Scientist: What is the target, and where does the binder sit on it?

Colleague: The target is human PTPMT1, a mitochondrial phosphatase that acts in cardiolipin synthesis. The binder is a 76-residue minibinder made of four helices. Each change in binding here is a prediction, not a measurement, and the structures are computed too.

Scientist: These are the starting sequences.
Target: MAATALLEAGLARVLFYPTLLYTLFRGKVPGRAHRDWYHRIDPTVLLGALPLRSLTRQLVQDENVRGVITMNEEYETRFLCNSSQEWKRLGVEQLRLSTVDMTGIPTLDNLQKGVQFALKYQSLGQCVYVHCKAGRSRSATMVAAYLIQVHKWSPEEAVRAIAKIRSYIHIRPGQLDVLKEFHKQITARATKDGTFVISKT
Starting binder: QPLRHSDEEVLRAFDRYERILDRHGPEEAYRYLLRFFGGSPRGIERYFYRFFRRNPTPETREIERAFRRYFRRARQ

Predicted starting complex, target first:
Amino acid sequence: MAATALLEAGLARVLFYPTLLYTLFRGKVPGRAHRDWYHRIDPTVLLGALPLRSLTRQLVQDENVRGVITMNEEYETRFLCNSSQEWKRLGVEQLRLSTVDMTGIPTLDNLQKGVQFALKYQSLGQCVYVHCKAGRSRSATMVAAYLIQVHKWSPEEAVRAIAKIRSYIHIRPGQLDVLKEFHKQITARATKDGTFVISKT
Amino acid sequence: QPLRHSDEEVLRAFDRYERILDRHGPEEAYRYLLRFFGGSPRGIERYFYRFFRRNPTPETREIERAFRRYFRRARQ
């Protein structure tokens, strides 16, 4: 691992609890615009911050969540969230797509895995909770990829659609770049399939 | 004695932290927060322990317990 990447991972760990507490605190400040812990983005997908154990009943029973996409590294969830086994006992499947906090960018492969996971639950009429620490960057990127796939939206359209509902999301430049790559991949696949078949005669 | 910073000042500090992170990277962003909280990680810790005492909810108690376990481990 390069020295810069090791330094960034160490800083993310040091700042995890201060920035988590900021997220909790910011949502409770009187006189500022309220920030809900999570939002429903469409009939299938919810986007939010860490699913603290106290939130479990609401997600499973009230929101019909049966899948969870966890963008966090293990240390972020270890003491605060249901383990994969605990989720499984509740009838919930967890997909972990670990991404370094602060500067981390989901890989194209992880975006594709998350989209396939969400589409499975869409087909079942069940819901997926997509989260990171604050529900603003890593997880918003994942939800945007899902919307690009489902609606054939541009990355910018997908991000705008999420922001209409959860206005304080924060898509970083590198995250937007991977969404552009994801969109290109989908578009190129569709164009080649149609072009190759039609143009032969 | 209250710490140097009102809650509004802390909120603005984290807003600026995010801008520094985006433009200059995590090391400069971390150094900014350290300066804001008095030059050491202890300043960050002291502010948030005071925050927990002022805001005793099931959520903040759960996070406080995890924070104490995690912070102690990081010092070892």

Colleague: The site centers on the target's N-terminal helical stretch, from Thr4 to Lys28. It is largely greasy, with Leu11, Leu15, Leu21, Tyr22 and Phe25, but arginines such as Arg26, Arg32, Arg136 and Arg172 lie around it. The starting binder is modelled with nonpolar side chains over the greasy part and acids near several of the arginines.

Scientist: The first mutant is Leu11 to Met, in binder helix 1. What does the leucine do?

Colleague: It packs against target Tyr22, Phe25, Arg26, Val29 and Arg32. With methionine, predicted binding is unchanged, so the reference stays as it is. Met11 keeps Tyr22, Arg26 and Val29, probably because it is also a flexible, nonpolar side chain of similar size.

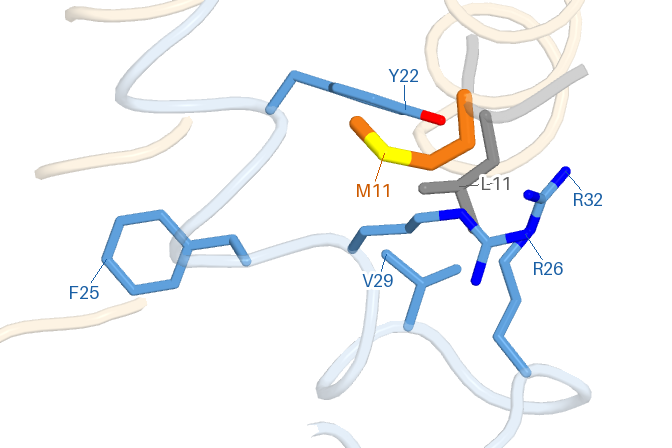
Close-up of binder Leu11 to Met, with the old side chain gray, the new one orange, and target residues Tyr22, Phe25, Arg26, Val29 and Arg32 blue. In every panel, a dashed line is a polar contact in that particular model; the text counts only contacts that most of the models share.

Scientist: Next is Tyr70 to Phe, in helix 4. That removes only a hydroxyl.

Colleague: Tyr70 lies against target Arg13, Tyr17 and Tyr75. The calculation sees no real difference, and the substitution is not carried forward. Phe70 still meets Arg13 and Tyr17, which suggests that the aromatic ring matters more here than the hydroxyl.

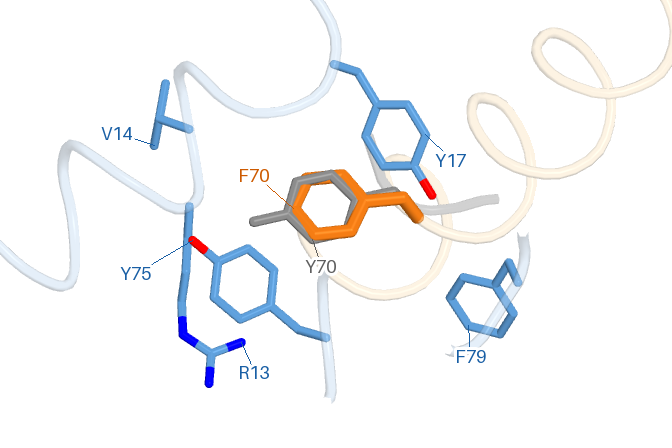
Close-up of binder Tyr70 to Phe, with target residues Arg13, Val14, Tyr17, Tyr75 and Phe79.

Scientist: Now two substitutions together: Phe14 to Met in helix 1 and Glu59 to Lys in helix 4.

Colleague: Phe14 packs on target Pro18, Thr19 and Tyr22, while Glu59 is only marginally in contact with Leu52. The double mutant is a far better predicted binder and becomes the reference. Met14 keeps Pro18 and Tyr22; Lys59 packs on Leu24, despite lying near the like-charged Lys28. Binder Glu18 also gains a salt bridge with Arg35, and Asp22 gains one with Arg136. Those acid-arginine pairs may help, but the two substitutions can't be credited separately.

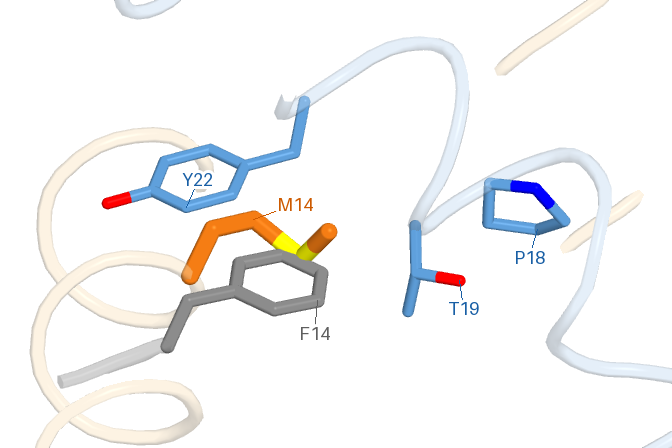
Close-up of binder Phe14 to Met, with target residues Pro18, Thr19 and Tyr22.

Scientist: From that reference, Asp15 to Ile puts a greasy side chain on helix 1. What is at stake?

Colleague: Asp15 hydrogen-bonds to target Tyr22 and forms a salt bridge with Arg32. Predicted affinity falls sharply, and the reference keeps its aspartate. The mutant has no reliable modelled pose, so there are no new contacts to read. Isoleucine cannot pair with an arginine, which is the likely problem.

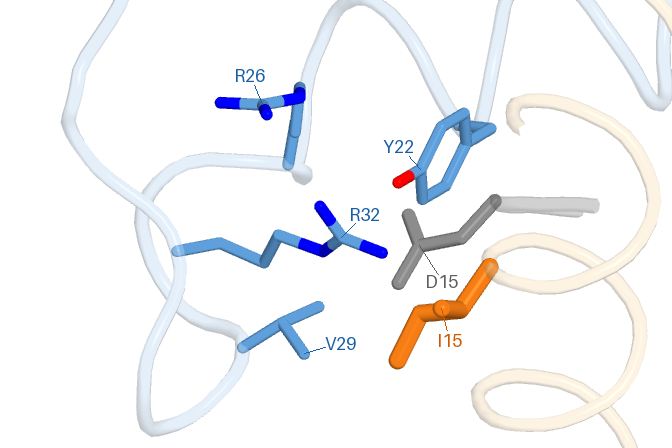
Close-up of binder Asp15 to Ile, with target residues Tyr22, Arg26, Val29 and Arg32.

Scientist: Another pair: Glu18 to Ala in helix 1 and Phe48 to Leu in helix 3.

Colleague: Glu18 forms salt bridges with target Arg35 and Arg136 and packs on Tyr22. Phe48 packs on Pro18 and Leu21. The double mutant is strongly disfavored by the calculation and is dropped. Ala18 has no lasting contact with the target, whereas Leu48 keeps both of its neighbors and adds Tyr17. The binder also shifts in its pose. Lost charge pairing at position 18 is a plausible cause, though the pair doesn't isolate it.

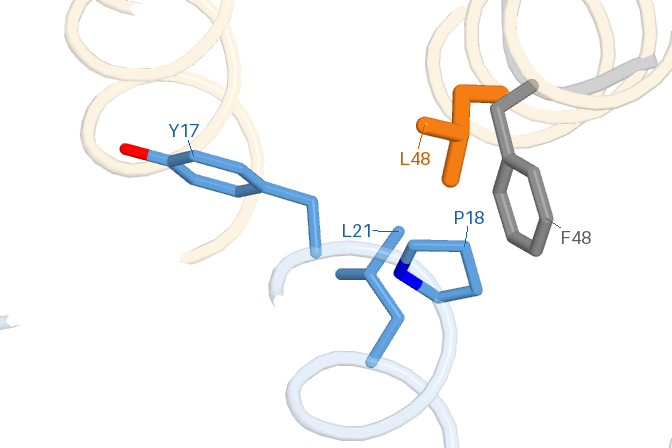
Close-up of binder Phe48 to Leu, with target residues Tyr17, Pro18 and Leu21.

Scientist: Back to position 11, this time Leu11 to Phe. Does a ring fit there?

Colleague: In this reference Leu11 packs on target Tyr22, Val29 and Arg32. Predicted binding is again unchanged, and leucine stays. Phe11 touches Tyr22, Phe25, Arg26 and Val29, so it trades one set of neighbors for a similar one. The spot seems to accept nonpolar side chains of different shapes.

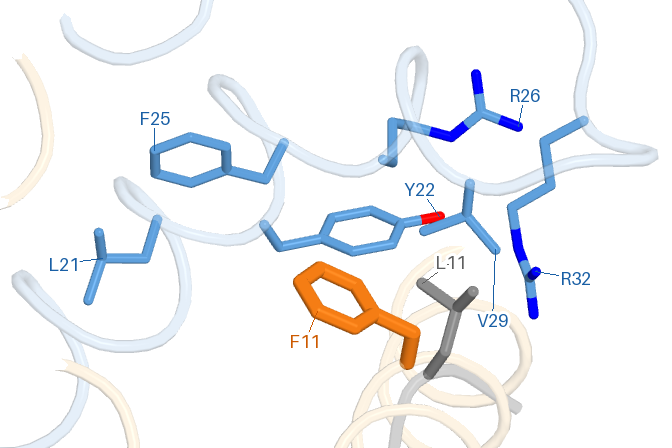
Close-up of binder Leu11 to Phe, with target residues Leu21, Tyr22, Phe25, Arg26, Val29 and Arg32.

Scientist: Pro26 to Val is next, in helix 2.

Colleague: Pro26 packs on target Met102. The valine mutant is a much poorer predicted binder, so proline remains. Val26 itself finds Glu8 and Thr103, but elsewhere binder Glu18 loses its salt bridge with Arg35. The contacts at position 26 don't explain so large a drop. Proline restricts the backbone as valine does not, and that may matter.

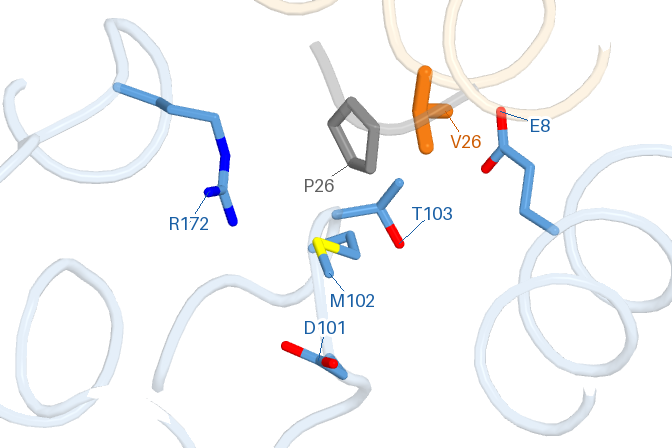
Close-up of binder Pro26 to Val, with target residues Glu8, Asp101, Met102, Thr103 and Arg172.

Scientist: And Leu33 to Lys, also in helix 2?

Colleague: Leu33 packs on target Leu15. Predicted affinity drops by a large margin with lysine, and the reference is kept. Lys33 hydrogen-bonds to the backbone of Leu15 and packs on Pro18, yet it also sits near the target's Lys133. A positive charge in a greasy spot, close to another positive charge, is a likely penalty.

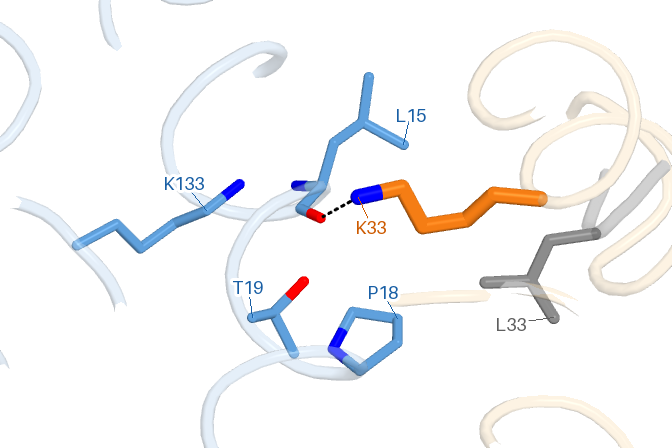
Close-up of binder Leu33 to Lys, with target residues Leu15, Pro18, Thr19 and Lys133.

Scientist: One position along, Leu34 to Phe enlarges a nonpolar side chain.

Colleague: Leu34 packs on target Leu11. The phenylalanine mutant is a better predicted binder and becomes the new reference. Phe34 holds Leu11 and reaches Val14 as well, so the gain plausibly comes from wider nonpolar contact. Binder Glu62 also picks up a hydrogen bond to the backbone of Ser54.

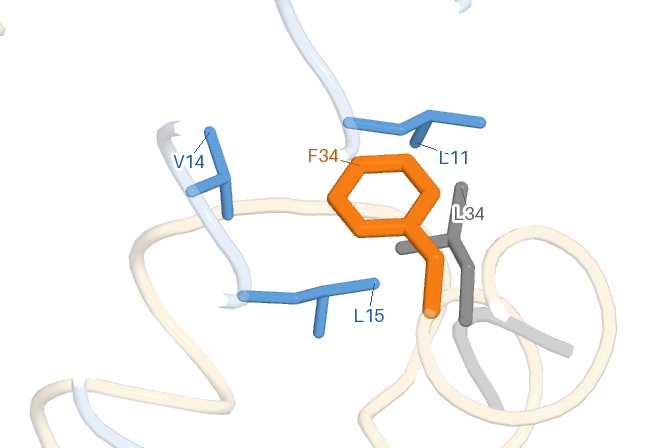
Close-up of binder Leu34 to Phe, with target residues Leu11, Val14 and Leu15.

Scientist: Then Glu27 to Leu in helix 2, together with Ala66 to Tyr in helix 4.

Colleague: Glu27 lies against target Glu8, a like charge. Ala66 packs on Tyr17, Phe79 and Leu80. Predicted binding is reduced, and neither substitution is carried forward. Leu27 now packs on Leu11, while Tyr66 keeps Phe79 and Leu80 but not Tyr17. The pose shifts, and binder Asp15 loses its hydrogen bond to Tyr22. Tyrosine may be too bulky where alanine fits, but the two changes aren't separated.

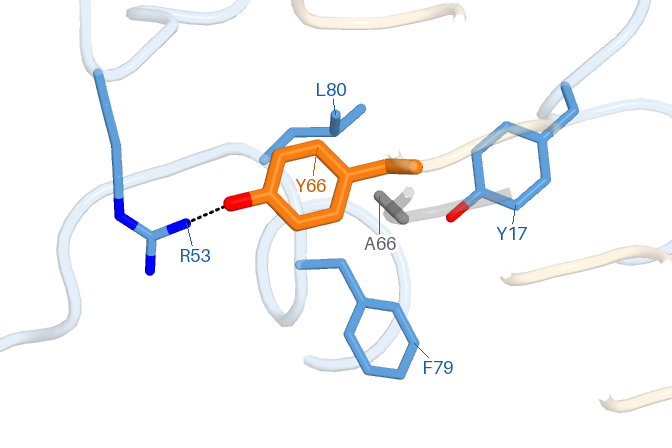
Close-up of binder Ala66 to Tyr, with target residues Tyr17, Arg53, Phe79 and Leu80.

Scientist: What about binder Tyr17 to Ser, in helix 1? It swaps a large ring for a small polar group.

Colleague: The binder's Tyr17 packs on target Thr19. The calculation favors serine, and this mutant becomes the reference. Ser17 makes no stable contact with the target. Instead, binder Asp7 gains a hydrogen bond to Tyr22 and Val10 packs on that same residue, while Asp15 gives up its hydrogen bond there. Removing bulk may let helix 1 settle differently, but the contacts don't settle the matter.

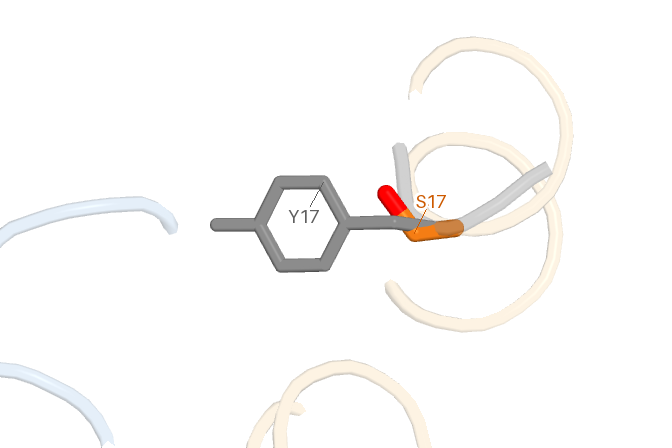
Close-up of binder Tyr17 to Ser, with the old binder laid onto the new pose and no target residue close enough to be drawn.

Scientist: Now Asp22 to Leu in helix 1, with Tyr30 to Glu in helix 2.

Colleague: Asp22 hydrogen-bonds to target His170 and forms a salt bridge with Arg172. Tyr30 packs on Glu8, Leu11, Ala12, Leu15 and Met102, and its side chain hydrogen-bonds to the backbone of Asp101. The double mutant is a far poorer predicted binder, so both residues stay. Leu22 only packs on His170; Glu30 loses Glu8 and Met102 and bonds to the backbone of Ala12 instead. Lost charge pairing and a lost aromatic ring could both contribute.

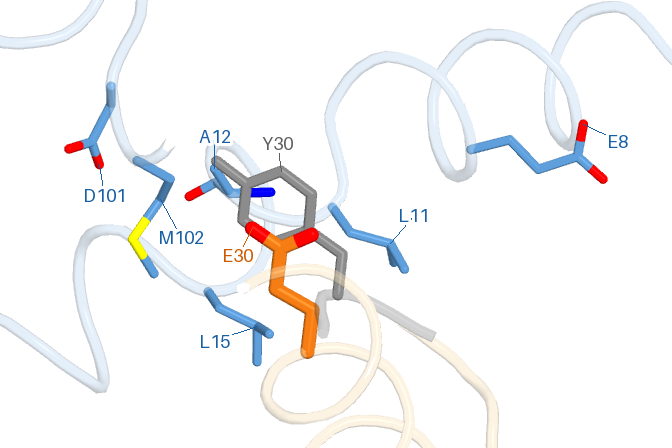
Close-up of binder Tyr30 to Glu, with target residues Glu8, Leu11, Ala12, Leu15, Asp101 and Met102.

Scientist: Phe34 to Trp tries a still larger ring, alongside Glu62 to Asp in helix 4.

Colleague: Phe34 packs on target Leu11 and Val14. Glu62 packs on Leu52 and hydrogen-bonds to Ser54 and to the backbone of Arg53 and Ser54. Predicted affinity falls a long way, and the reference is unchanged. Trp34 keeps only Val14, whereas Asp62 retains all its hydrogen bonds. That hints at an oversized ring at 34, without proving it, since the substitutions come together.

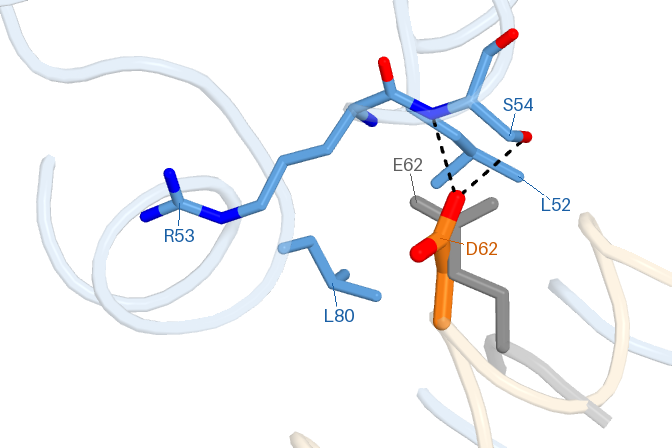
Close-up of binder Glu62 to Asp, with target residues Leu52, Arg53, Ser54 and Leu80.

Scientist: Phe52 to Arg in helix 3 is paired with Tyr70 to Leu in helix 4.

Colleague: Phe52 is only at the edge of contact with target Leu21. Tyr70 packs on Arg13, Tyr17 and Phe79, and its side chain hydrogen-bonds to the backbone of Arg13. The pair is heavily disfavored by the calculation and isn't kept. With no dependable pose, the new contacts are unknown. Leucine does remove the aromatic ring that phenylalanine preserved at 70, but the arginine at 52 could be equally to blame.

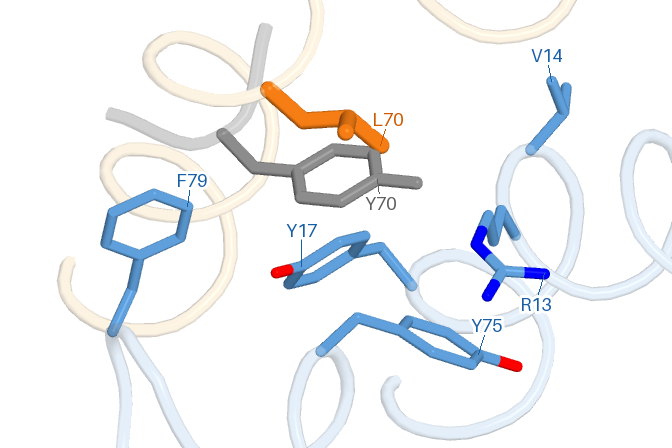
Close-up of binder Tyr70 to Leu, with target residues Arg13, Val14, Tyr17, Tyr75 and Phe79.

Scientist: Val10 to Leu and Asp22 to Glu, both in helix 1, look conservative. Are they?

Colleague: Val10 packs on target Tyr22, and Asp22 again serves His170 and Arg172. Even so, the double mutant is a much poorer predicted binder, and the reference stands. No trustworthy pose emerges. Glutamate keeps the negative charge, so charge alone can't account for the result; the extra length of either side chain may be what fails to fit.

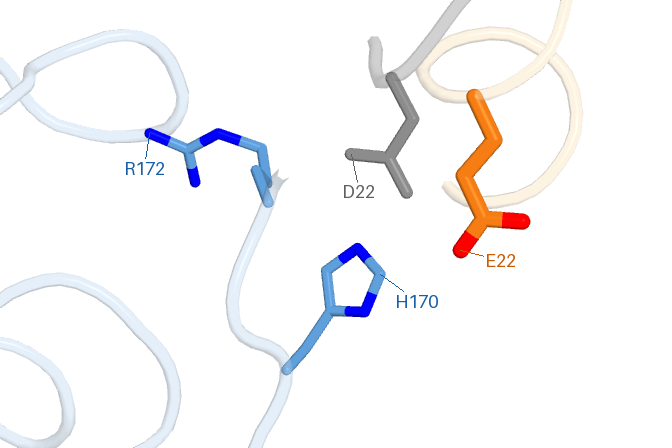
Close-up of binder Asp22 to Glu, with target residues His170 and Arg172.

Scientist: Which design is the overall best, then?

Colleague: It is the reference with Phe14 to Met, Tyr17 to Ser, Leu34 to Phe and Glu59 to Lys. It is a far better predicted binder than the start, with a confidently modelled interface.
Final binder: QPLRHSDEEVLRAMDRSERILDRHGPEEAYRYLFRFFGGSPRGIERYFYRFFRRNPTPKTREIERAFRRYFRRARQ

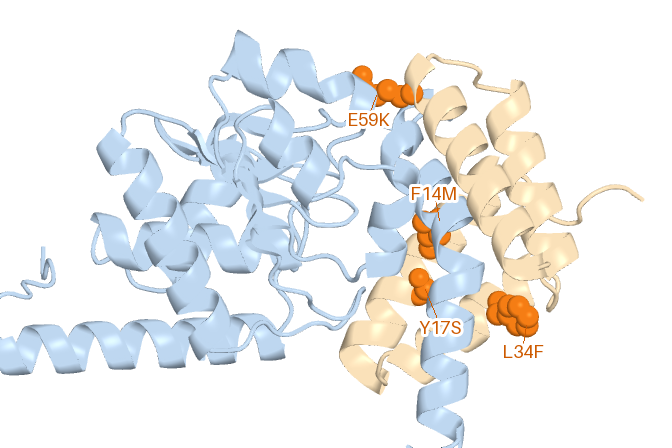
The whole final complex, with the target pale blue, the binder pale orange, and the side chains that differ from the start shown as orange spheres.

Scientist: What does this target want from a binder?

Colleague: The predictions favor nonpolar side chains over the target's N-terminal helices. Position 11 tolerates leucine, methionine or phenylalanine. Position 33 wants leucine rather than lysine, and 34 prefers phenylalanine to leucine, with tryptophan doubtful. At 70 an aromatic ring looks sufficient.

Scientist: And around the arginines?

Colleague: Keep acids there. Asp15 has the clearest support, because its loss was tested alone. Glu18 and Asp22 probably matter too, though their substitutions always came with others. Pro26 is also best left alone, for reasons the contacts don't show. Serine beats tyrosine at 17, so more bulk isn't always better. Met14 and Lys59 are favored only as a pair. The main things to avoid are positive charge in the greasy patch, loss of acids facing arginines, and the assumption that a similar residue is a safe swap.